A binder for this site on the DUF2750 domain-containing protein from a Myxococcales bacterium faces a mixed surface, where aromatic and aliphatic side chains lie among charged ones. It has to cover nonpolar groups without stripping water from polar groups that it cannot pair.

Target sequence: MHPDKFRNILAFDAPGRYDYFVRKVCDFEAIWGLYKEGWATGMTEHQASAIPVWPEREFAACCATGEWDGFTPKAIALHDFLDSWLPGATAEGRAFAIFPTPSEKAVTVESDRLLSDLRSEMASYT

Starting design, a 76-residue minibinder: GPITFDQVFVHLDERGGLRVRPAPGEDSPPLTPAELRAAVRRQLERLIVQSPDPARRAAYEAALARLPESEIVVLQ

A model of the two together, with the target as the first chain:
């Protein structure tokens, strides 16, 4: 990834990073999480059960610090995300934290809203 | 805040039966039956701690108690 792209996108506010996530996930057909024997969860004190996800490997990697030291970025195919992750998270009442950064909180979204936004973006490619 | 490790999503059907969805990623091998049962145990323990609804907590506790002998249905 170009260093200027990396810095510019990290400077987006949380709604801007959410919009970027939706576009890039549909373009790349991949979501990134952090993994170490299981998927990282629990980003904030009032989002302790939220699952963090990123649009690109490098954005996930820069959050693998502190309590998440030793976690590594791991890709999730878009079809697996839609078919297994979103229904699974709904069944447990889990939200997603979309594109957190080392210094900024993410938009938190429920699976039904995230699915709707992803499907709307996918429709624009046809 | 506390870090947790999720390997599966757990759902209890109307009769309390264990249903599980995988959390698949790139190059993830399938869990062996022993690994699956261990992952379900950890997830139930987490759900008991995290659930604000007493009825859901009680259902998860009952499922955890039965887990050694339970059939685990993996959803596609």
């Amino acid at each position: 990834m170009h260093p200027d792209k990396f810095r510019n996108i990290l400077a987006f506010d949380a709604p801007g990073r959410y919009d970027y996530f939706v576009r890039k996930v549909c373009d790349f057909e991949a979501i990134w999480g952090l993994y170490k024997e299981g998927w990282a969860t629990g980003m904030t004190e009032h989002q302790a059960s939220a699952i963090p996800v990123w649009p690109e490997r490098e954005f996930a990697a820069c959050c693998a610090t502190g309590e998440w030291d030793g976690f590594t970025p791991k890709a999730i195919a878009l079809h697996d995300f839609l078919d297994s992750w979103l229904p699974g998270a709904t069944a447990e009442g889990r939200a997603f934290a979309i594109f957190p950064t080392p210094s900024e909180k993410a938009v938190t979204v429920e699976s039904d809203r995230l699915l709707s936004d992803l499907r709307s973006e996918m429709a624009s490619y046809t | 805040g506390p870090i947790t490790f999720d390997q599966v999503f757990v759902h209890l059907d109307e009769r309390g039966g264990l249903r599980v969805r995988p959390a698949p990623g790139e190059d993830s091998p399938p869990l062996t039956p022993a690994e699956l049962r261990a992952a379900v145990r950890r997830q139930l323990e987490r759900l008991i701690v995290q659930s604000p609804d007493p009825a859901r907590r009680a259902a998860y506790e009952a499922a955890l108690a039965r887990l050694p002998e339970s059939e685990i249905v993996v959803l596609q």

All structures and outcomes here are computed predictions, and none is an experimental measurement. Each mutant is built on and compared with the baseline, the best design up to that point, and every swap is in the binder.

Phe9→Arg replaces a ring on the binder's first strand that rests against target Ile51, Trp85, Gly88, Ala89 and Glu92. Upon this swap, the complex is predicted to form far less readily. No reliable pose emerges, probably because a charged group suits this largely nonpolar patch poorly.

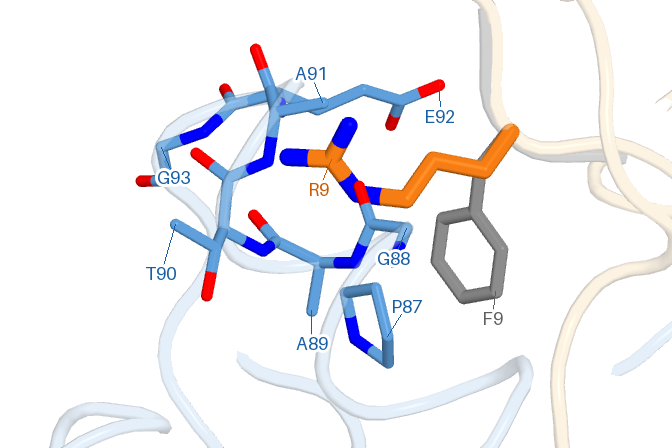
Phe9→Arg is overlaid on the earlier pose near target Gly88, Ala89 and Glu92, with the old side chain gray, the new one orange and target residues blue. Only one of the repeated predictions is pictured each time, with dashes for its possible hydrogen bonds; the text goes by what most predictions agree on, which may be fewer bonds.

Val10→Arg changes the next strand residue, whose backbone hydrogen-bonds to target Glu92. This mutant is expected to bind much less strongly, and it cannot be placed with confidence. Arginine has the same backbone groups, so its bulk or charge may be disturbing the strand.

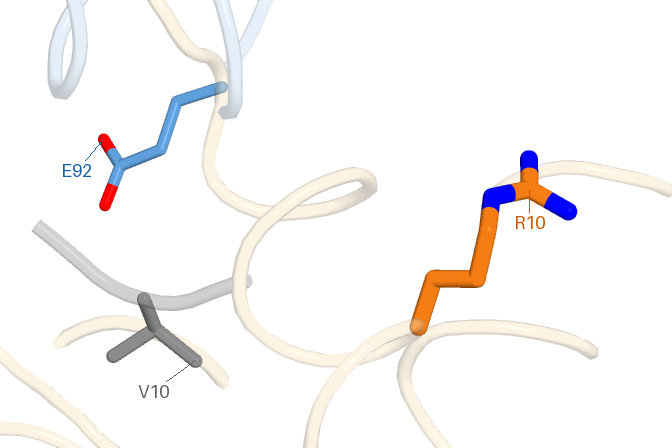
Val10→Arg is overlaid on the earlier pose beside target Glu92.

Ile3→Met alters a loop residue that grazes target Thr41 and Gly42, while Arg46→Glu alters a first-helix residue with no lasting target contact. When both enter the baseline, predicted binding is greatly weakened. The binder shifts and neither new residue holds a contact, which leaves the cause unclear.

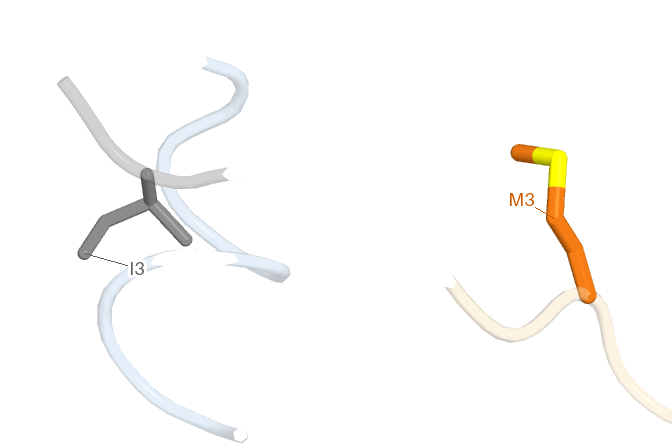
Ile3→Met is shown with the old binder overlaid on the new pose and no target residue near enough to draw.

Ile3→Arg, Thr4→Val and His11→Glu come together. The two loop residues only brush the target between Trp39 and Gly42, and His11, on the first strand, touches target Ala91. Grafting the three onto the baseline improves its modelled grip, and all are kept. Arg3 pairs backbones with target Thr41 and lies against Met43, while Val4 meets target Gly38, Trp39 and Phe71. Glu11 keeps the old contact, and binder Phe5 now reaches target Arg94. Closer seating of the loop is a plausible cause, though no swap is isolated.

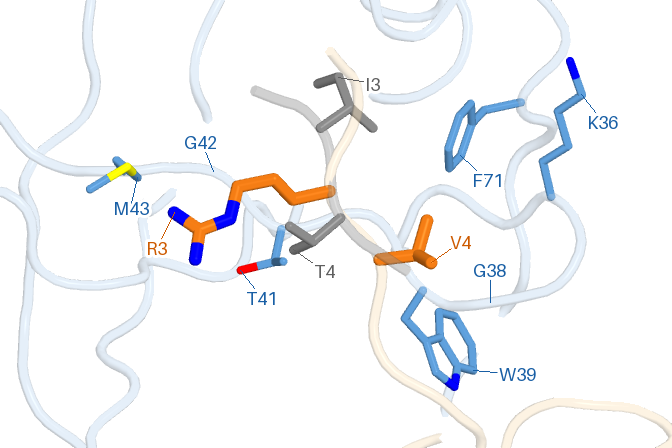
Thr4→Val and Ile3→Arg appear with target Gly38, Trp39, Thr41, Met43 and Phe71.

Glu26→Lys changes a loop residue that pairs backbones with target Ala75, and Gln50→Glu changes a first-helix residue hydrogen-bonded to target Arg94. Their predicted effect on binding is positive, and this mutant becomes the baseline. Lys26 retains the backbone bond, while Glu50 forms a salt bridge with target Arg94. That charge pair may explain the gain, although Lys26 could contribute.

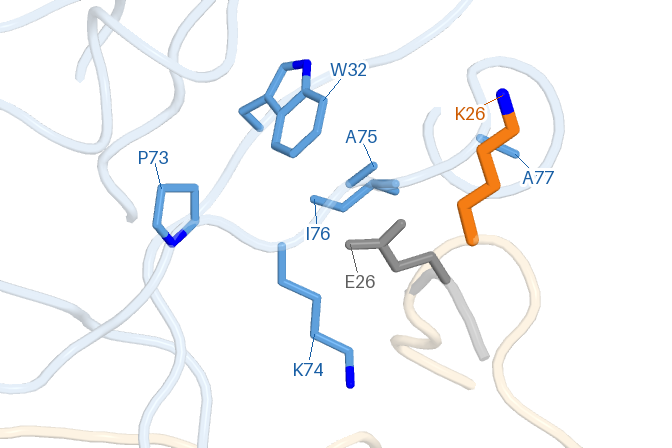
Glu26→Lys appears with target Lys74, Ala75 and Ile76.

Phe9→Leu puts an aliphatic side chain where the ring meets target Ile51, Trp85 and their neighbours. With this swap, the complex is expected to form far less readily. Leu9 finds no stable contact, the binder moves, and its Arg21, Pro22 and Pro24 lose contacts with target Gly88, Ser84 and Asp80. Hydrophobicity alone seems insufficient without the ring's size and shape.

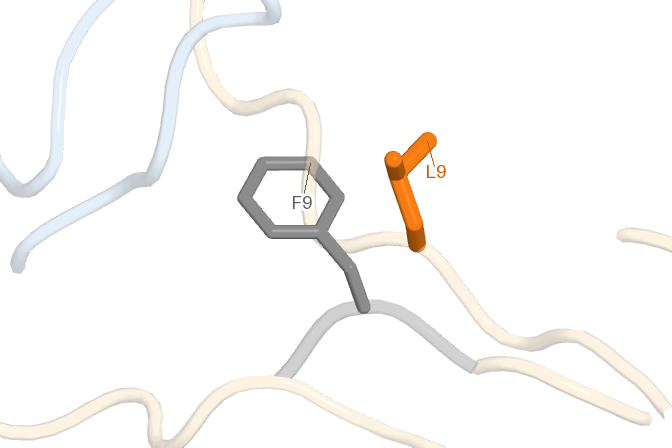
Phe9→Leu is shown with the old binder overlaid on the new pose and no target residue within drawing range.

Arg3→Ile and Val4→Thr restore the starting residues in the loop lying on target Trp39, Thr41, Met43 and Phe71, while Val40→Thr alters a first-helix position without a steady target partner. The mutant is predicted to bind less strongly. Positions 3 and 4 again only skim the surface. Binder Ser28 gains a hydrogen bond to target Lys74, but binder Arg46 approaches the like charge of target Arg94. This supports the value of a seated loop, though Thr40 may share responsibility.

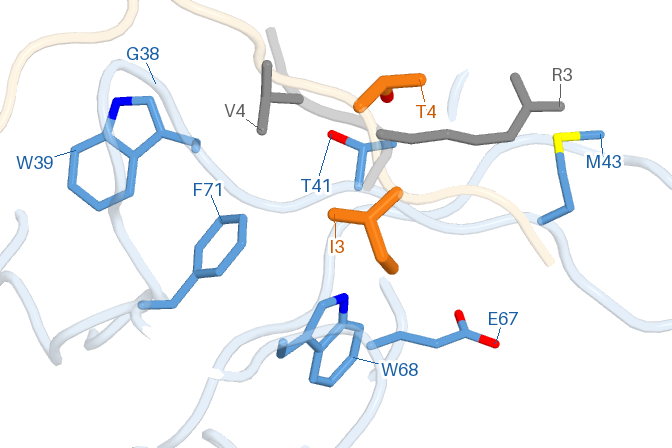
Val4→Thr and Arg3→Ile appear with target Trp39, Thr41, Met43, Trp68 and Phe71.

Pro24→Gly removes a loop side chain that touches target Asp80, at a position whose backbone bonds to target Trp85. When it is introduced, predicted binding is essentially unchanged, and the baseline stays. Gly24 holds no contact, and binder Arg21 moves from target Gly88 to Ser84. The proline's contacts appear dispensable.

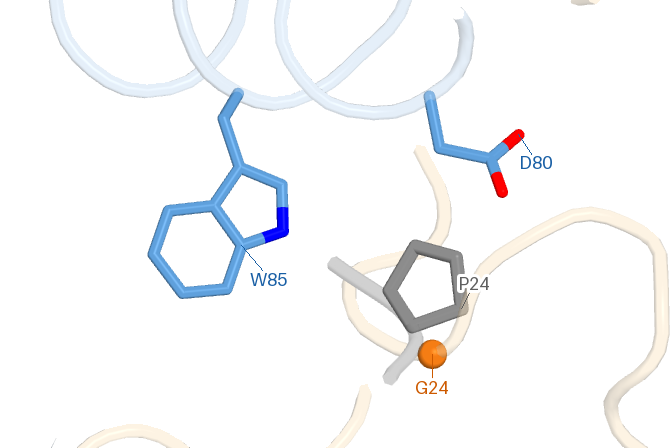
Pro24→Gly appears with target Asp80 and Trp85.

Val4→Leu enlarges the residue on target Gly38, Trp39 and Phe71. It comes with Ala23→Phe, at a loop position that touches target Trp85 and bonds through its backbone to target Trp39. Grafting both onto the baseline greatly loosens its computed grip. Leu4 keeps only target Phe71. Phe23 touches both tryptophans but lacks the hydrogen bond, and binder Arg21, Pro22 and Pro24 lose contacts. Although binder Pro2 gains target Glu67 and Trp68, added bulk at either site may be displacing the loops.

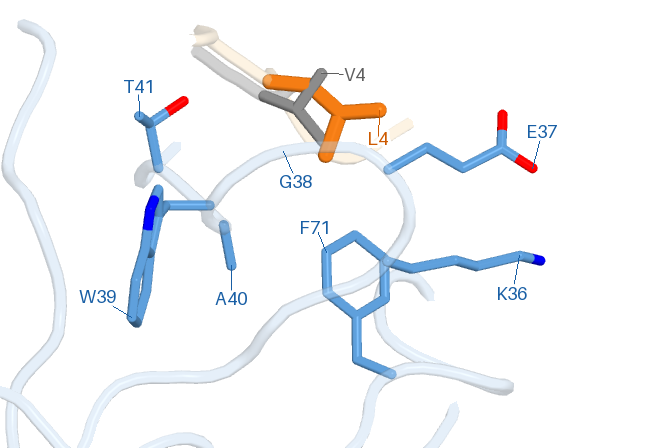
Val4→Leu appears with target Gly38, Trp39, Thr41 and Phe71.

Phe9→Lys replaces the ring on the target's Ile51 and Trp85 patch, and Leu47→Asp replaces a first-helix residue resting on target Glu92. The predicted effect on binding is strongly negative, with no dependable pose. Losing the ring could suffice, and an aspartate near the target's glutamate may add repulsion.

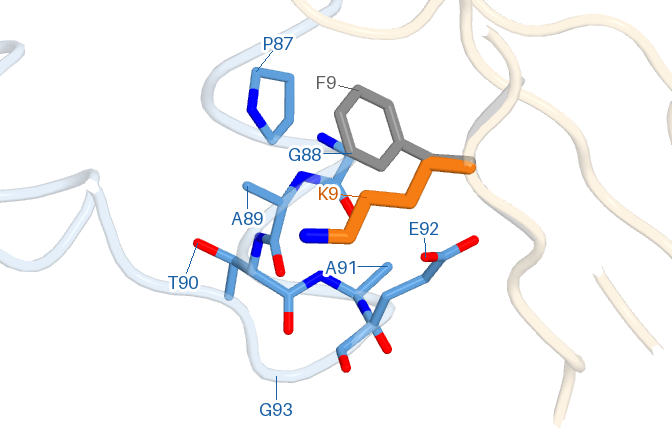
Phe9→Lys is overlaid on the earlier pose near target Gly88, Ala89 and Glu92.

Phe5→Ile changes a loop residue that pairs backbones with target Trp39 and touches target Trp39, Thr41, Ile51, Trp85 and Arg94. Upon this swap, the complex is predicted to form more readily, and Ile5 joins the baseline. It keeps the backbone bond and still meets target Thr41, Ile51 and Arg94, but no longer packs against the tryptophans. The contacts alone do not explain the gain; perhaps the smaller, branched side chain fits with less strain.

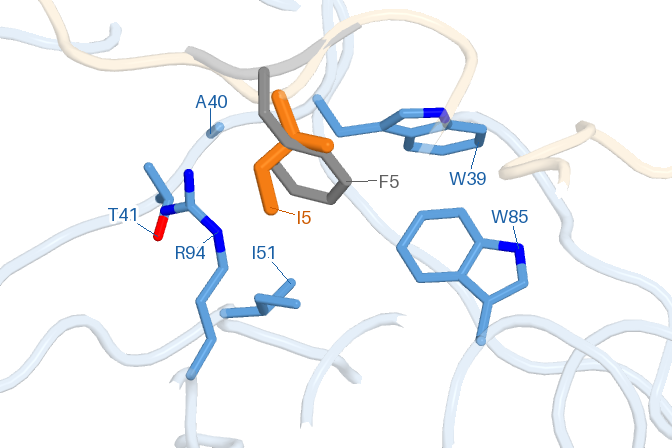
Phe5→Ile appears with target Trp39, Thr41, Ile51, Trp85 and Arg94.

Val4→Ile, Ile5→Gln and Phe9→Asn alter residues that together cover target Trp39, Phe71, Ile51 and Trp85. The mutant is expected to bind far less strongly, and no trustworthy pose results. Polar amides at positions 5 and 9 likely suit this surface poorly, but the swaps cannot be separated.

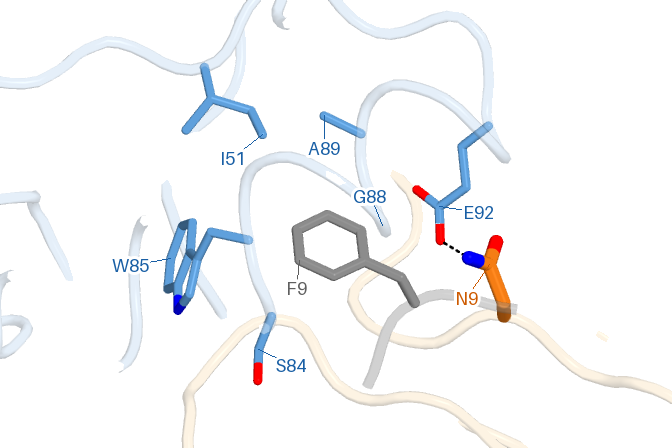
Phe9→Asn appears with target Ile51, Trp85, Gly88, Ala89 and Glu92.

Val4→Asn changes the residue on target Gly38, Trp39 and Phe71, and Leu47→Ile changes the one on target Glu92. When both enter the baseline, modelled binding is weakened. Ile47 keeps its contact, but Asn4 takes over binder Arg3's backbone pairing with target Thr41. Binder Ile5 slides into the valine's former place and loses its bond to target Trp39. The loop seems to slip by a residue, which may account for the loss.

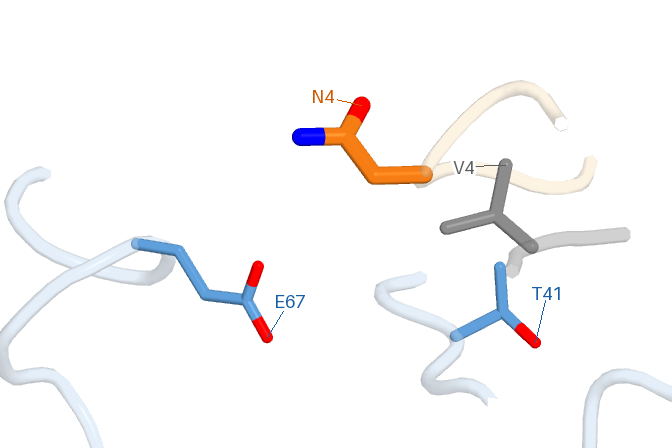
Val4→Asn is shown near target Thr41 and Glu67, with the old binder overlaid on the new pose.

Phe9→Leu, Val10→Trp and Leu47→Phe change residues that all contact target Glu92, with Phe9 also covering the nonpolar patch beside it. Grafting them onto the baseline sharply loosens its predicted grip, leaving no convincing pose. Leu9 alone is already very costly, so the effect of the new rings is unknown.

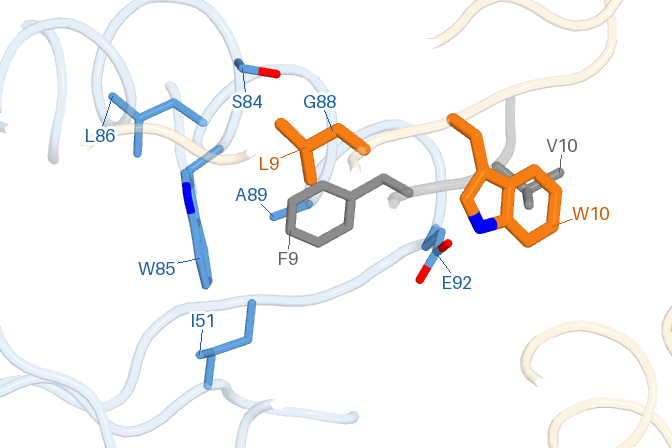
Phe9→Leu and Val10→Trp are overlaid on the earlier pose near target Ile51, Trp85 and Glu92.

Arg56→His shortens a second-helix residue that hydrogen-bonds to the backbone of target Ala91. The computed effect on binding is neutral, and the swap is not kept. His56 has no persistent target contact, suggesting that the bond adds little.

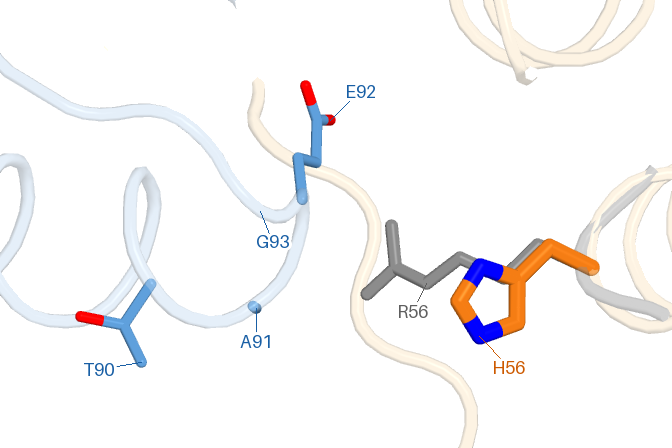
Arg56→His appears with target Thr90, Ala91, Glu92 and Gly93.

Pro24→Asp changes the loop residue that meets target Asp80 and Trp85. Upon this swap, the complex is expected to form about as readily, and the baseline stands. Asp24 keeps the backbone bond to target Trp85 but leaves Asp80, and binder Gln43 stops packing against target Glu92. As with glycine, the position appears tolerant.

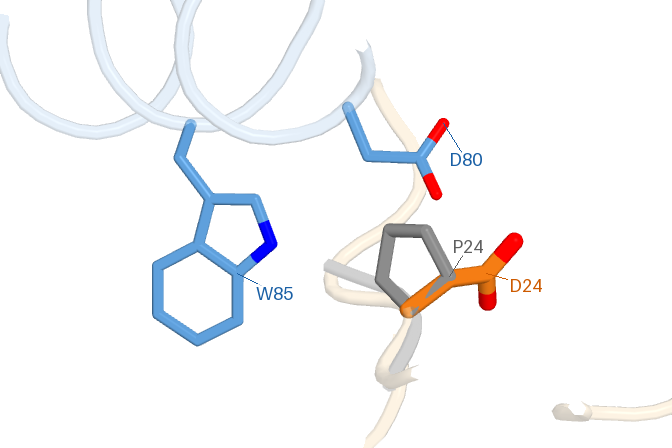
Pro24→Asp appears with target Asp80 and Trp85.

Val4→Gln puts a polar side chain where valine meets target Gly38, Trp39 and Phe71. This mutant is predicted to bind about as strongly, so valine stays. Gln4 still touches target Gly38 and Phe71 and hydrogen-bonds to the target backbone at Glu37 and Gly38, which may offset the lost tryptophan contact.

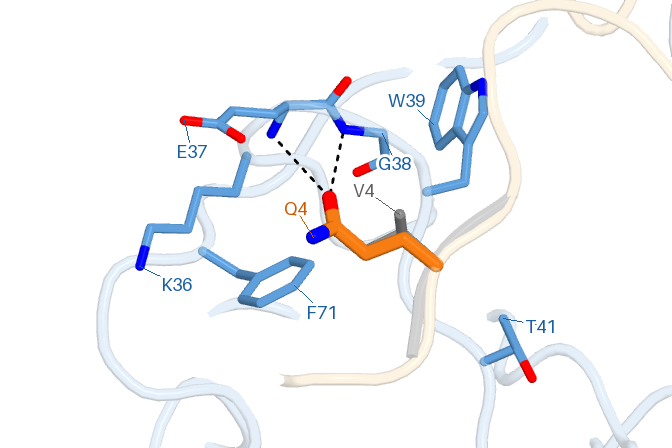
Val4→Gln appears with target Glu37, Gly38, Trp39 and Phe71.

Val4→Ile lengthens that same residue on target Gly38, Trp39 and Phe71, while Glu50→Leu replaces the salt-bridge partner of target Arg94. When both are introduced, predicted binding is weakened. Ile4 preserves the valine's contacts whereas Leu50 holds none, so the missing charge pair is the likelier cause.

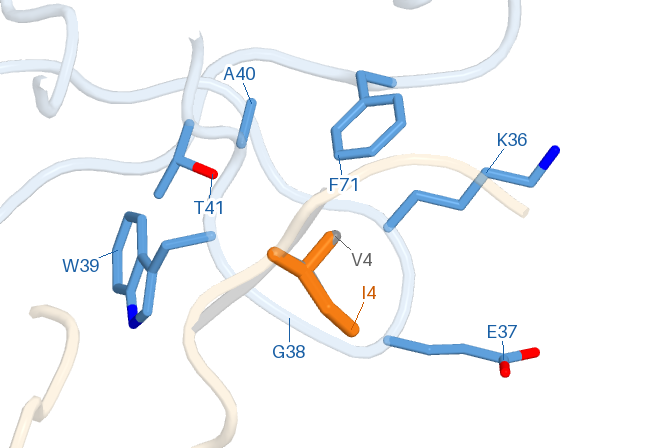
Val4→Ile appears with target Gly38, Trp39, Thr41 and Phe71.

The best design overall carries Ile3→Arg, Thr4→Val, Phe5→Ile, His11→Glu, Glu26→Lys and Gln50→Glu. It is predicted to bind far better than the start, with a confidently modelled interface.

Final sequence: GPRVIDQVFVELDERGGLRVRPAPGKDSPPLTPAELRAAVRRQLERLIVESPDPARRAAYEAALARLPESEIVVLQ

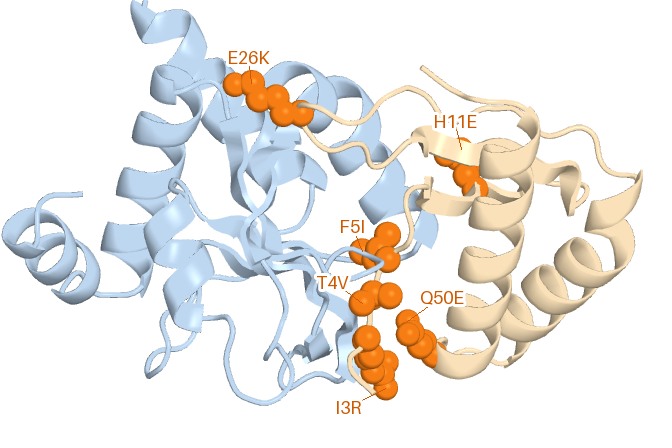
The whole final complex shows the target in pale blue and the binder in pale orange, with side chains that differ from the start as orange spheres.

The predictions favor a binder anchored by Phe9 on the target patch around Ile51, Trp85 and Ala89, with Val10 beside it. They also favor a loop that pairs backbones with target Thr41 and Trp39 through Arg3 and Ile5. Isoleucine does better than phenylalanine at position 5, and either valine or glutamine serves at position 4. An acidic residue at position 50, facing target Arg94, appears useful, although it is never varied alone. Binder positions 24 and 56 tolerate the swaps tried.

The predictions argue against leucine or a polar or charged residue at position 9, and against arginine at position 10. With less certainty, because the swaps come in groups, they also discourage leucine or asparagine at position 4 and a bulky ring in place of binder Ala23.